Biochemist: The target is the regulatory protein RecX from Candidatus Amoebophilus.

Target sequence: MRSSETYLIAKQKLSDYCSYQERSKAEVLSKLQTYKNLSPAEVEQIIQELIAENFLNEKRYIAAFVHGKFSIKKWGKLKIHHVLTSKHIASQLIQQALSEIPDEVYQQTIQDLIQKKLATLKTPINAAIQKKVVNYLLQKGYEYELIRENLQAILQQEKL

Starting antibody Fv, numbered sequentially along each chain: VH: EVQLQESGPGLAKPSQTLSLTCSVTGSSITKGFWNWIRKFPGNKLEYMGYIRSGGYTYYNPSLKSQISITRDTSKNHYYLQLNSVTTEDTATYYCARRDDVQPNFQVWGTGTTVTVSS VL: DIVLTQSPASLPVSLGQRATISCRASKSLNVSIFTLLHWYQQKPGQPPKPLIYLAKYLDSGVPARFSGSGSGTDFTLNIHPVEEEDAATYYCQHSLTSLKTFGGGTKLEIK

A model of the two together, with the target as the first chain:
């Protein structure tokens, strides 16, 4: 097939792909690489056109990702940052998006997760139980320092 | 572009309180983790502690009776105070920033050397 | 305290060769999908410079001849090819807990 025919087909297919849900540049690039007759220059031009036509917006993708992972999956910032970095997203864009999570909301989420985890363990709170709670939140990508500070605050309240 | 600069006395006597300042430009110290780390003459590095967003602190347990980390957000400075120093506190002192998104120390000050001797 | 043991303490290497630096942790540094081990380069009269974070990712501005690998308790920093500017002391550091600890350092020397 001629390059111009492949170009138009790929452009339409990628526009539809972006319309279905927010996509990263890496996802769009990966999809474009399935088209054998596109030069590297044509791949880049399609990406620029998708951006110019507002089908592809990396800040919008990152915002949707952060919302879904933090608000729904309850991932901590370390895990969100790590996964977005593995998708080749620039660190400053990730930092900007994560900075929009209010500190009060982030700390409250940590406290809620700690309290829920403690409730499921049903035993007196000792060092082994605290270690299990800390490991649980570390697995979700929360910062060790924040986990410890919030856990100690909760333990002090329960002594009342 | 975040930059950190330590300042301090250069020389202290045993039993004195060591006071150091970290001056920060290019970022507000109200966000992230603001750390003190020192390097001893034998090239060993020791983590001392932090002050973070909200003014919360953490101190190395081995220093807990001596150390205080404070800040002045209006000057965008944070401080190290180390009480009752000995010759074992002779080191190059660094301030360092860790942000919310990476777990390593991304930006370091140039360091200030403090010698504790009689 | 988590102890990080670096080897060798001193590493002479010829220009253009491979330098391999080891860091061993007294406890696994794996958490979820990431490993909380970081590397720094320090030249005399300069502060430590971030080099690699999360065991394998290059910090900003770090040339591709640097690479990191490993997981759990065993970690490696590789430099290939070694260039004259790489003469420095290299430190590993963990961030698994609030109390950060550093390896004892490895001094890379150009023969």
């Amino acid at each position: 097939m001629r390059s111009s025919e492949t170009y138009l087909i790929a452009k339409q297919k990628l526009s539809d792909y972006c319309s279905y849900q927010e996509r990263s540049k890496a996802e769009v690039l990966s999809k474009l690489q399935t088209y054998k007759n596109l030069s590297p220059a044509e791949v880049e031009q399609i990406i620029q056109e998708l951006i110019a036509e507002n089908f592809l917006n990396e800040k919008r993708y990152i915002a949707a990702f952060v919302h879904g992972k933090f608000s729904i999956k309850k991932w901590g910032k370390l895990k969100i940052h790590h996964v977005l970095t593995s998708k080749h997203i620039a660190s400053q864009l990730i930092q900007q998006a994560l900075s929009e999570i209010p500190d009060e909301v982030y700390q409250q989420t940590i406290q809620d997760l700690i309290q829920k985890k403690l409730a499921t363990l049903k035993t007196p709170i000792n060092a082994a139980i605290q270690k299990k709670v800390v490991n649980y939140l570390l697995q979700k990508g929360y910062e060790y320092e924040l986990i410890r500070e919030n856990l100690q605050a909760i333990l002090q309240q329960e002594k009342l | 572009e975040v930059q950190l600069q330590e300042s301090g006395p250069g020389l202290a006597k045993p039993s004195q309180t060591l006071s150091l300042t970290c001056s920060v430009t290019g970022s507000s110290i109200t966000k992230g983790f603001w750390n003190w780390i020192r390097k001893f003459p034998g090239n060993k590095l020791e983590y001392m502690g932090y002050i973070r967003s909200g003014g919360y602190t953490y101190y190395n347990p081995s220093l807990k009776s001596q150390i205080s980390i404070t800040r002045d957000t209006s000057k965008n400075h944070y401080y190290l105070q180390l009480n009752s120093v000995t010759t074992e506190d002779t080191a190059t002192y660094y301030c360092a920033r860790r942000d919310d998104v990476q777990p390593n120390f991304q930006v370091w000050g140039t360091g200030t050397t403090v010698t504790v001797s009689s | 305290d988590i102890v990080l043991t670096q080897s060798p303490a001193s590493l002479p290497v010829s220009l253009g060769q491979r330098a391999t630096i080891s860091c061993r942790a007294s406890k696994s540094l794996n958490v979820s999908i990431f490993t909380l081990l970081h590397w720094y380069q320090q030249k005399p009269g300069q502060p430590p410079k971030p080099l690699i974070y999360l065991a394998k990712y290059l910090d900003s501005g770090v040339p591709a001849r640097f690479s990191g690998s490993g997981s759990g308790t065993d970690f490696t920093l590789n430099i290939h090819p070694v260039e004259e500017e790489d003469a420095a002391t290299y430190y590993c550091q963990h961030s698994l807990t609030s109390l950060k600890t550093f390896g004892g350092g490895t001094k890379l020397e150009i023969k």

Structural biologist: The structures and binding changes here all come from computer prediction, with no laboratory measurement.

Biochemist: What do light-chain S32F, I33P and S98A do?

Structural biologist: They are predicted to diminish binding. Originally, S32 hydrogen-bonds to target K79 and Q139, I33 rests against target H82, and S98 meets target Y144. Phenylalanine lacks serine's hydroxyl and proline constrains the loop, which may matter, but the mutant cannot be reliably placed.

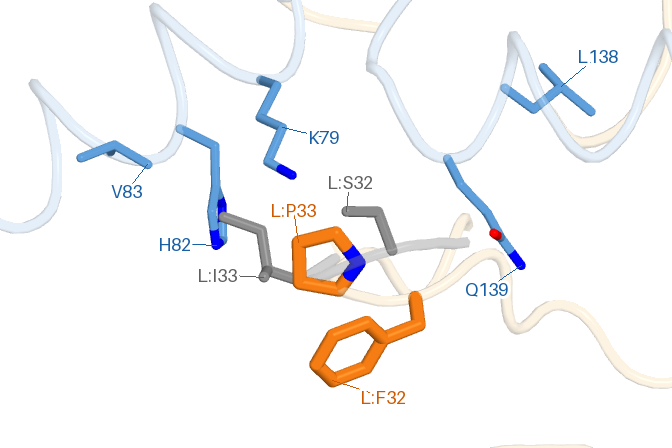
Light-chain S32F and I33P near target K79, H82 and Q139, with old side chains gray, new ones orange and target residues blue. Only one of the repeated predictions is pictured each time, with dashes for its possible hydrogen bonds; the text goes by what most predictions agree on, which may be fewer bonds.

Biochemist: What about heavy-chain R52K and Y56D?

Structural biologist: That design comes out far behind the parent sequence. R52 forms a salt bridge with target E149 and lies against target L146, while Y56 grazes that glutamate. The new arrangement is uncertain, though lysine may fit differently and aspartate could repel target E149.

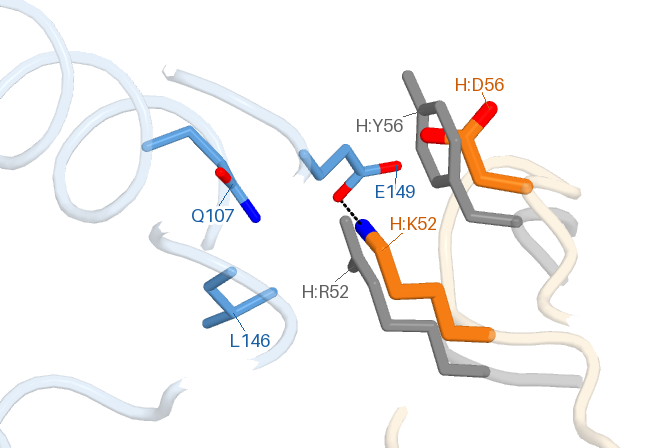
Heavy-chain R52K and Y56D beside target Q107, L146 and E149.

Biochemist: And heavy-chain V101F with light-chain F34N?

Structural biologist: Far inferior by the score. V101 sits against target H81, Q95 and L98, and F34 covers target L78, K79, H82 and G141. Without a dependable mutant structure, crowding at the first site and lost nonpolar contact at the second are only guesses.

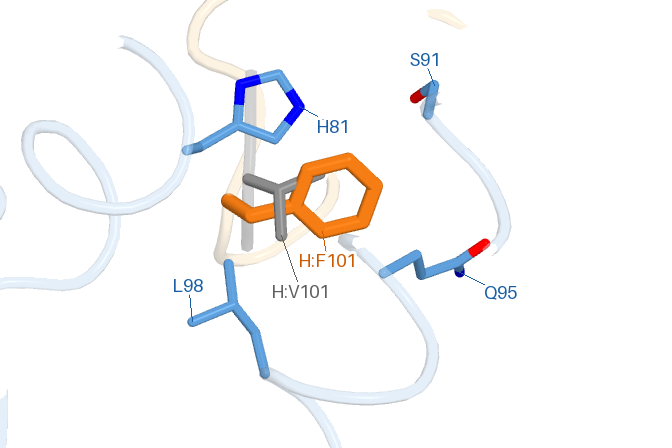
Heavy-chain V101F among target H81, Q95 and L98.

Biochemist: How does heavy-chain K31R fare with light-chain T97A and S98L?

Structural biologist: It comes out behind in the prediction. K31 only skims target S99, whereas T97 and S98 both lean on target Y144. Disturbing that small polar pair may be the cost, but the new contacts are unresolved.

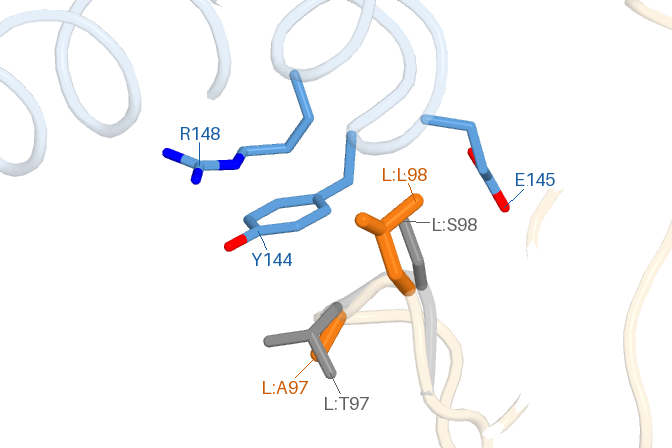
Light-chain S98L and T97A near target Y144, E145 and R148.

Biochemist: What happens with heavy-chain Y50I and D100G?

Structural biologist: Predicted binding diminishes sharply. Y50 touches target E145 and hydrogen-bonds to target E149, and D100 forms a salt bridge with target K77. Neither replacement side chain can make those polar bonds, a plausible cause, although no trustworthy complex emerges.

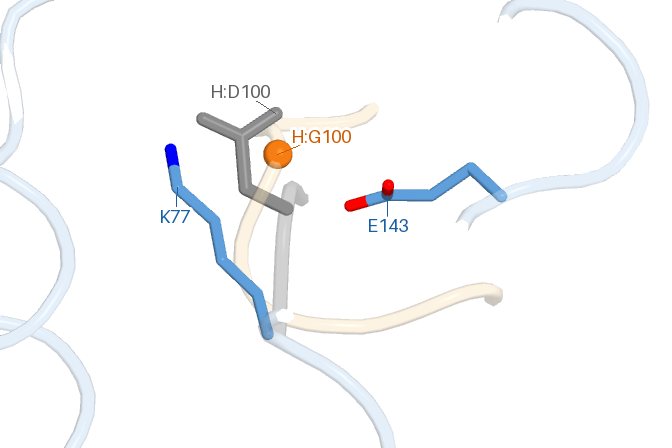
Heavy-chain D100G beside target K77 and E143.

Biochemist: And heavy-chain R52Q, R98K and D100K?

Structural biologist: These fall far behind too. The original residues form salt bridges with target E149, E145 and K77, respectively. The mutant's placement is unclear, but neutralizing one charge and reversing another probably spoils the electrostatic match.

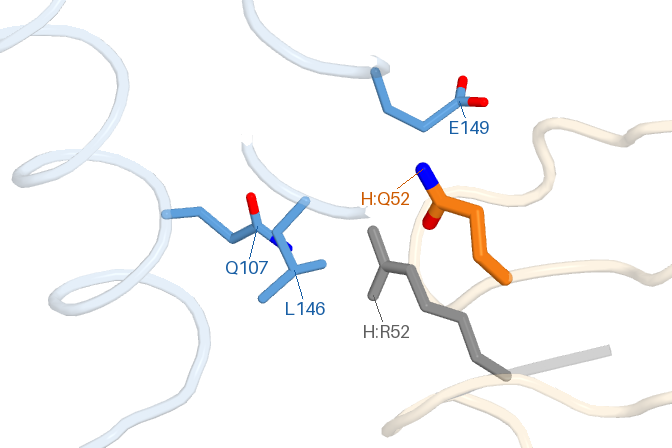
Heavy-chain R52Q near target Q107, L146 and E149.

Biochemist: What of heavy-chain F33L and D99E with light-chain S32N?

Structural biologist: By the score, that design is much inferior. F33 lies across target E145 and L146, D99 brushes target Q95, and S32 bonds to target K79 and Q139. Even these chemically mild mutations may upset the fit, though the model is too uncertain to show how.

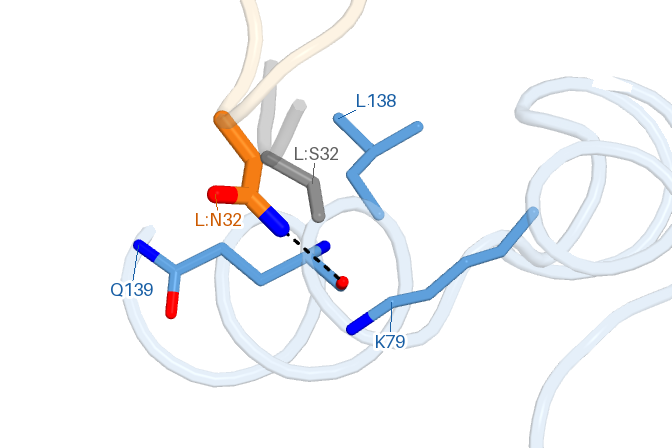
Light-chain S32N near target K79, L138 and Q139.

Biochemist: Suppose heavy-chain D100G is paired with light-chain L96S?

Structural biologist: The pair is predicted to diminish binding greatly, and gives no reliable complex. L96 hardly reaches target Y144, so losing the D100 salt bridge to target K77, or loosening the loop with glycine, seems the likelier cause.

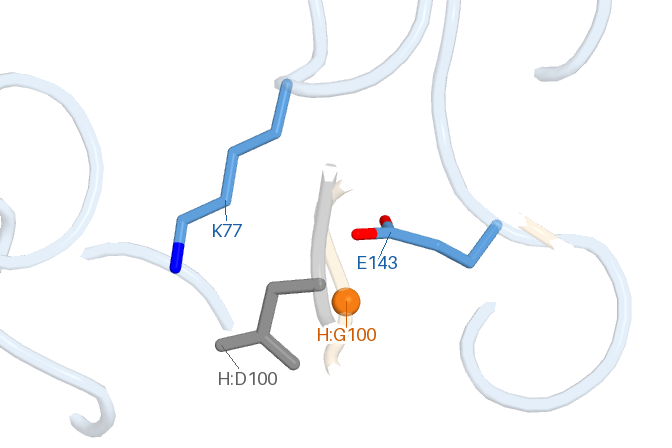
Heavy-chain D100G with target K77 and E143.

Biochemist: What about heavy-chain V101A and light-chain F34I?

Structural biologist: They are predicted to boost binding greatly, and this design becomes the parent sequence. Where valine touched target H81, Q95 and L98, alanine keeps L98. Isoleucine retains target L78, K79 and H82 but gives up G141, and light-chain S32 loses its hydrogen bond to the backbone of target Q139. Those losses don't explain the gain. Smaller nonpolar side chains may let the loops settle better, but neither mutation can be credited separately.

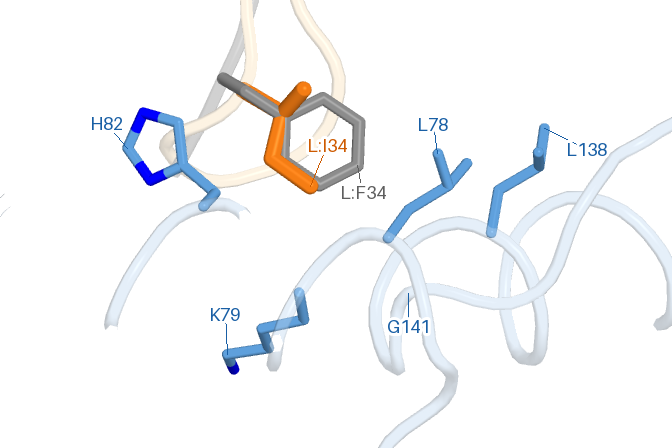
Light-chain F34I among target L78, K79, H82 and G141.

Biochemist: How do light-chain V31A and S98L do?

Structural biologist: They come out far behind the new parent sequence. V31 nestles against target L138 and Q139, and S98 against target Y144. Alanine may be too short and leucine awkwardly large, but there is no credible structure to check.

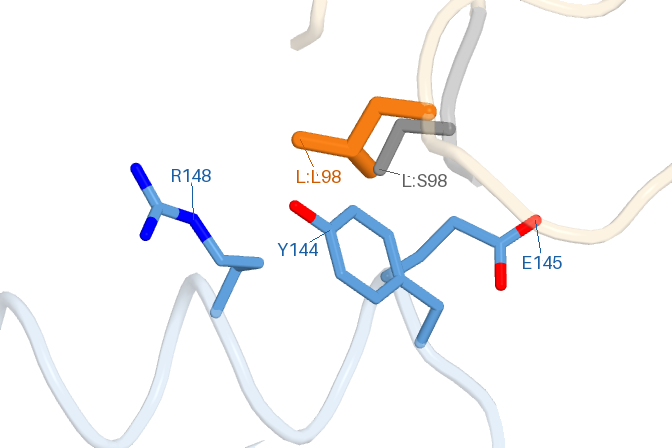
Light-chain S98L near target Y144, E145 and R148.

Biochemist: And heavy-chain R98N and D100T with light-chain K100H?

Structural biologist: That design is inferior by the score. Heavy-chain R98 and light-chain K100 both form salt bridges with target E145; afterward, asparagine has no stable contact and histidine offers a hydrogen bond. Threonine trades the salt bridge to target K77 for contact with target E143, and light-chain Y57 gains contact with target H82. Weaker charge pairing plausibly outweighs these additions.

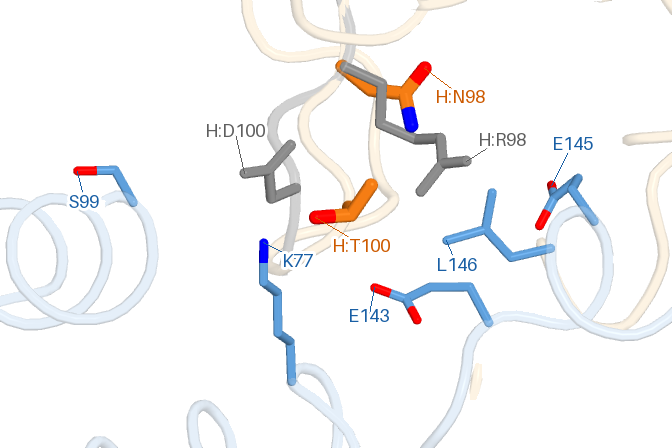
Heavy-chain D100T and R98N near target K77, E143 and E145.

Biochemist: What does heavy-chain Q102H do alongside light-chain I34F?

Structural biologist: The combination comes out behind. Histidine keeps glutamine's contact with target H81 and hydrogen bond to target S91. Phenylalanine regains target G141, and light-chain S32 again bonds to the backbone of target Q139. However, heavy-chain F33 loses target E145 and heavy-chain P103 loses target L78, so the larger ring may shift how the antibody sits.

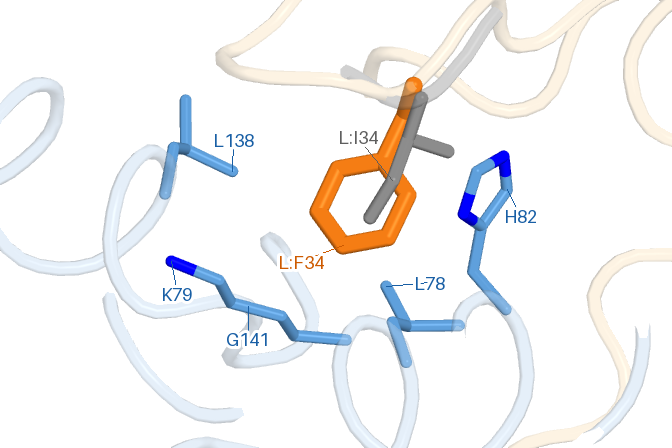
Light-chain I34F among target L78, K79, H82 and G141.

Biochemist: And heavy-chain G54R with light-chain I34F?

Structural biologist: Predicted binding diminishes greatly. Glycine has no lasting target contact, and arginine merely grazes target D103 and Q107. The contact with target G141 and the bond to the target Q139 backbone return again. Contacts don't explain the drop, though both designs restoring phenylalanine fit a preference for isoleucine.

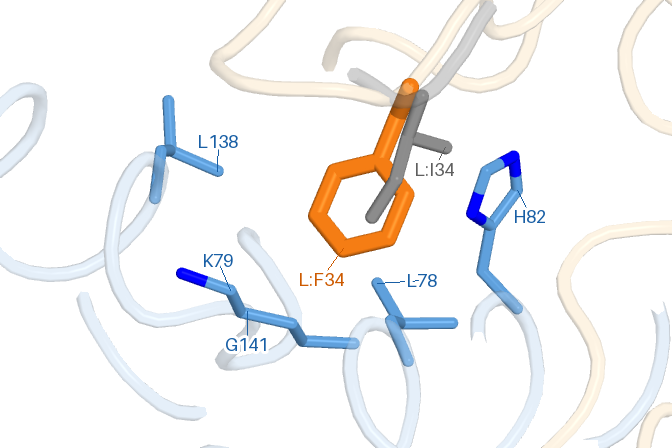
Light-chain I34F beside target L78, K79, H82 and L138.

Biochemist: What about light-chain I34H and S98F?

Structural biologist: They are far inferior by the score, and the binding arrangement is unresolved. Polar histidine may suit the patch at target L78, K79 and H82 less well than isoleucine, while phenylalanine may crowd target Y144 where serine fits.

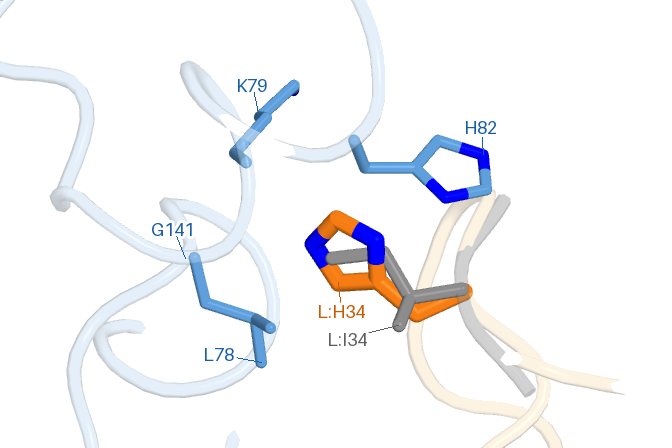
Light-chain I34H among target L78, K79, H82 and G141.

Biochemist: How do heavy-chain D100T and Q102H fare with light-chain Y57H?

Structural biologist: They come out ahead in the prediction and join the parent sequence. Threonine replaces the salt bridge to target K77 with a hydrogen bond and fits against target K77, Y106 and E143. Heavy-chain H102 keeps target H81 and S91 and adds Q95. Light-chain H57 keeps tyrosine's contact with target T85 and adds a hydrogen bond to target H82, while light-chain Y53 gains one to target T85. This broader polar network may explain the gain. Both heavy-chain mutations also appear in designs that fall behind, so their companions seem to matter.

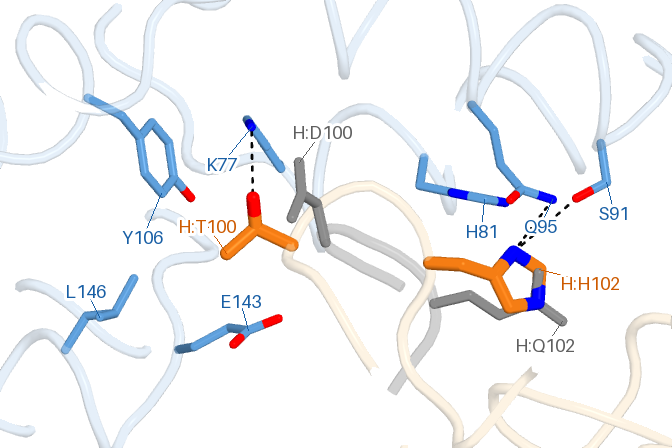
Heavy-chain D100T and Q102H near target K77, H81, S91, Q95, Y106 and E143.

Biochemist: And heavy-chain Y56I with light-chain S98L?

Structural biologist: They are predicted to diminish binding. Isoleucine meets target E149 more fully than tyrosine does, and leucine adds target E145 to serine's contact with target Y144. But light-chain T97 loses its hold on that tyrosine, suggesting that leucine displaces its neighbor.

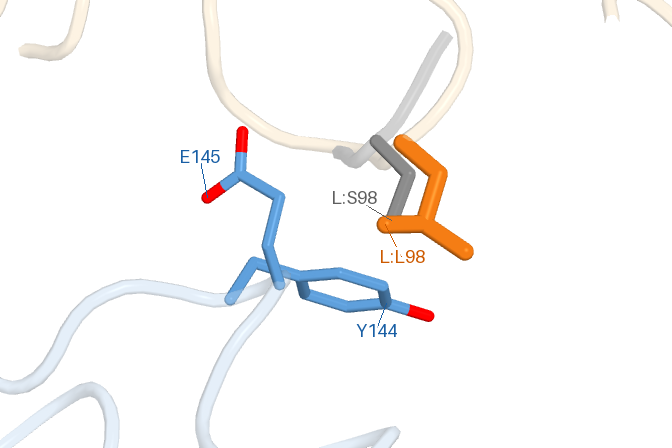
Light-chain S98L beside target Y144 and E145.

Biochemist: Which design is best overall?

Structural biologist: The one carrying heavy-chain D100T, V101A and Q102H with light-chain F34I and Y57H. It comes out far ahead of the start, with a confidently predicted interface.

Its sequence: VH: EVQLQESGPGLAKPSQTLSLTCSVTGSSITKGFWNWIRKFPGNKLEYMGYIRSGGYTYYNPSLKSQISITRDTSKNHYYLQLNSVTTEDTATYYCARRDTAHPNFQVWGTGTTVTVSS VL: DIVLTQSPASLPVSLGQRATISCRASKSLNVSIITLLHWYQQKPGQPPKPLIYLAKHLDSGVPARFSGSGSGTDFTLNIHPVEEEDAATYYCQHSLTSLKTFGGGTKLEIK

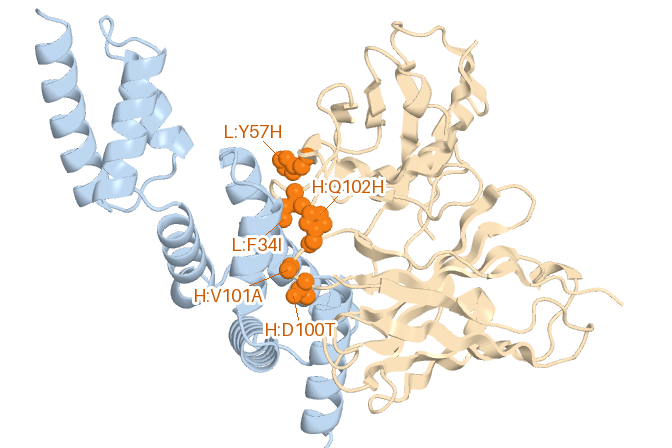
The whole final complex, with the target pale blue, the binder pale orange and side chains that differ from the start as orange spheres.

Biochemist: So what does this target want from a binder?

Structural biologist: The predictions favor positive charges facing its glutamates: heavy-chain R98 and light-chain K100 at target E145, and heavy-chain R52 at target E149, supported by aromatic heavy-chain F33 and Y50.

Along the helix bearing target K77 through T85, they favor compact nonpolar residues at heavy-chain 101 and light-chain 34, surrounded by hydrogen-bonding partners: heavy-chain T100 and H102, and light-chain Y53 and H57. Light-chain V31 and S32 hold the region around target Q139, and small polar light-chain T97 and S98 suit target Y144.

They disfavor removing the salt bridges to those glutamates, glycine or lysine at heavy-chain 100, aromatic or polar residues at light-chain 34, and bulk at light-chain 98. Every design combines mutations, so each single-position preference remains an inference.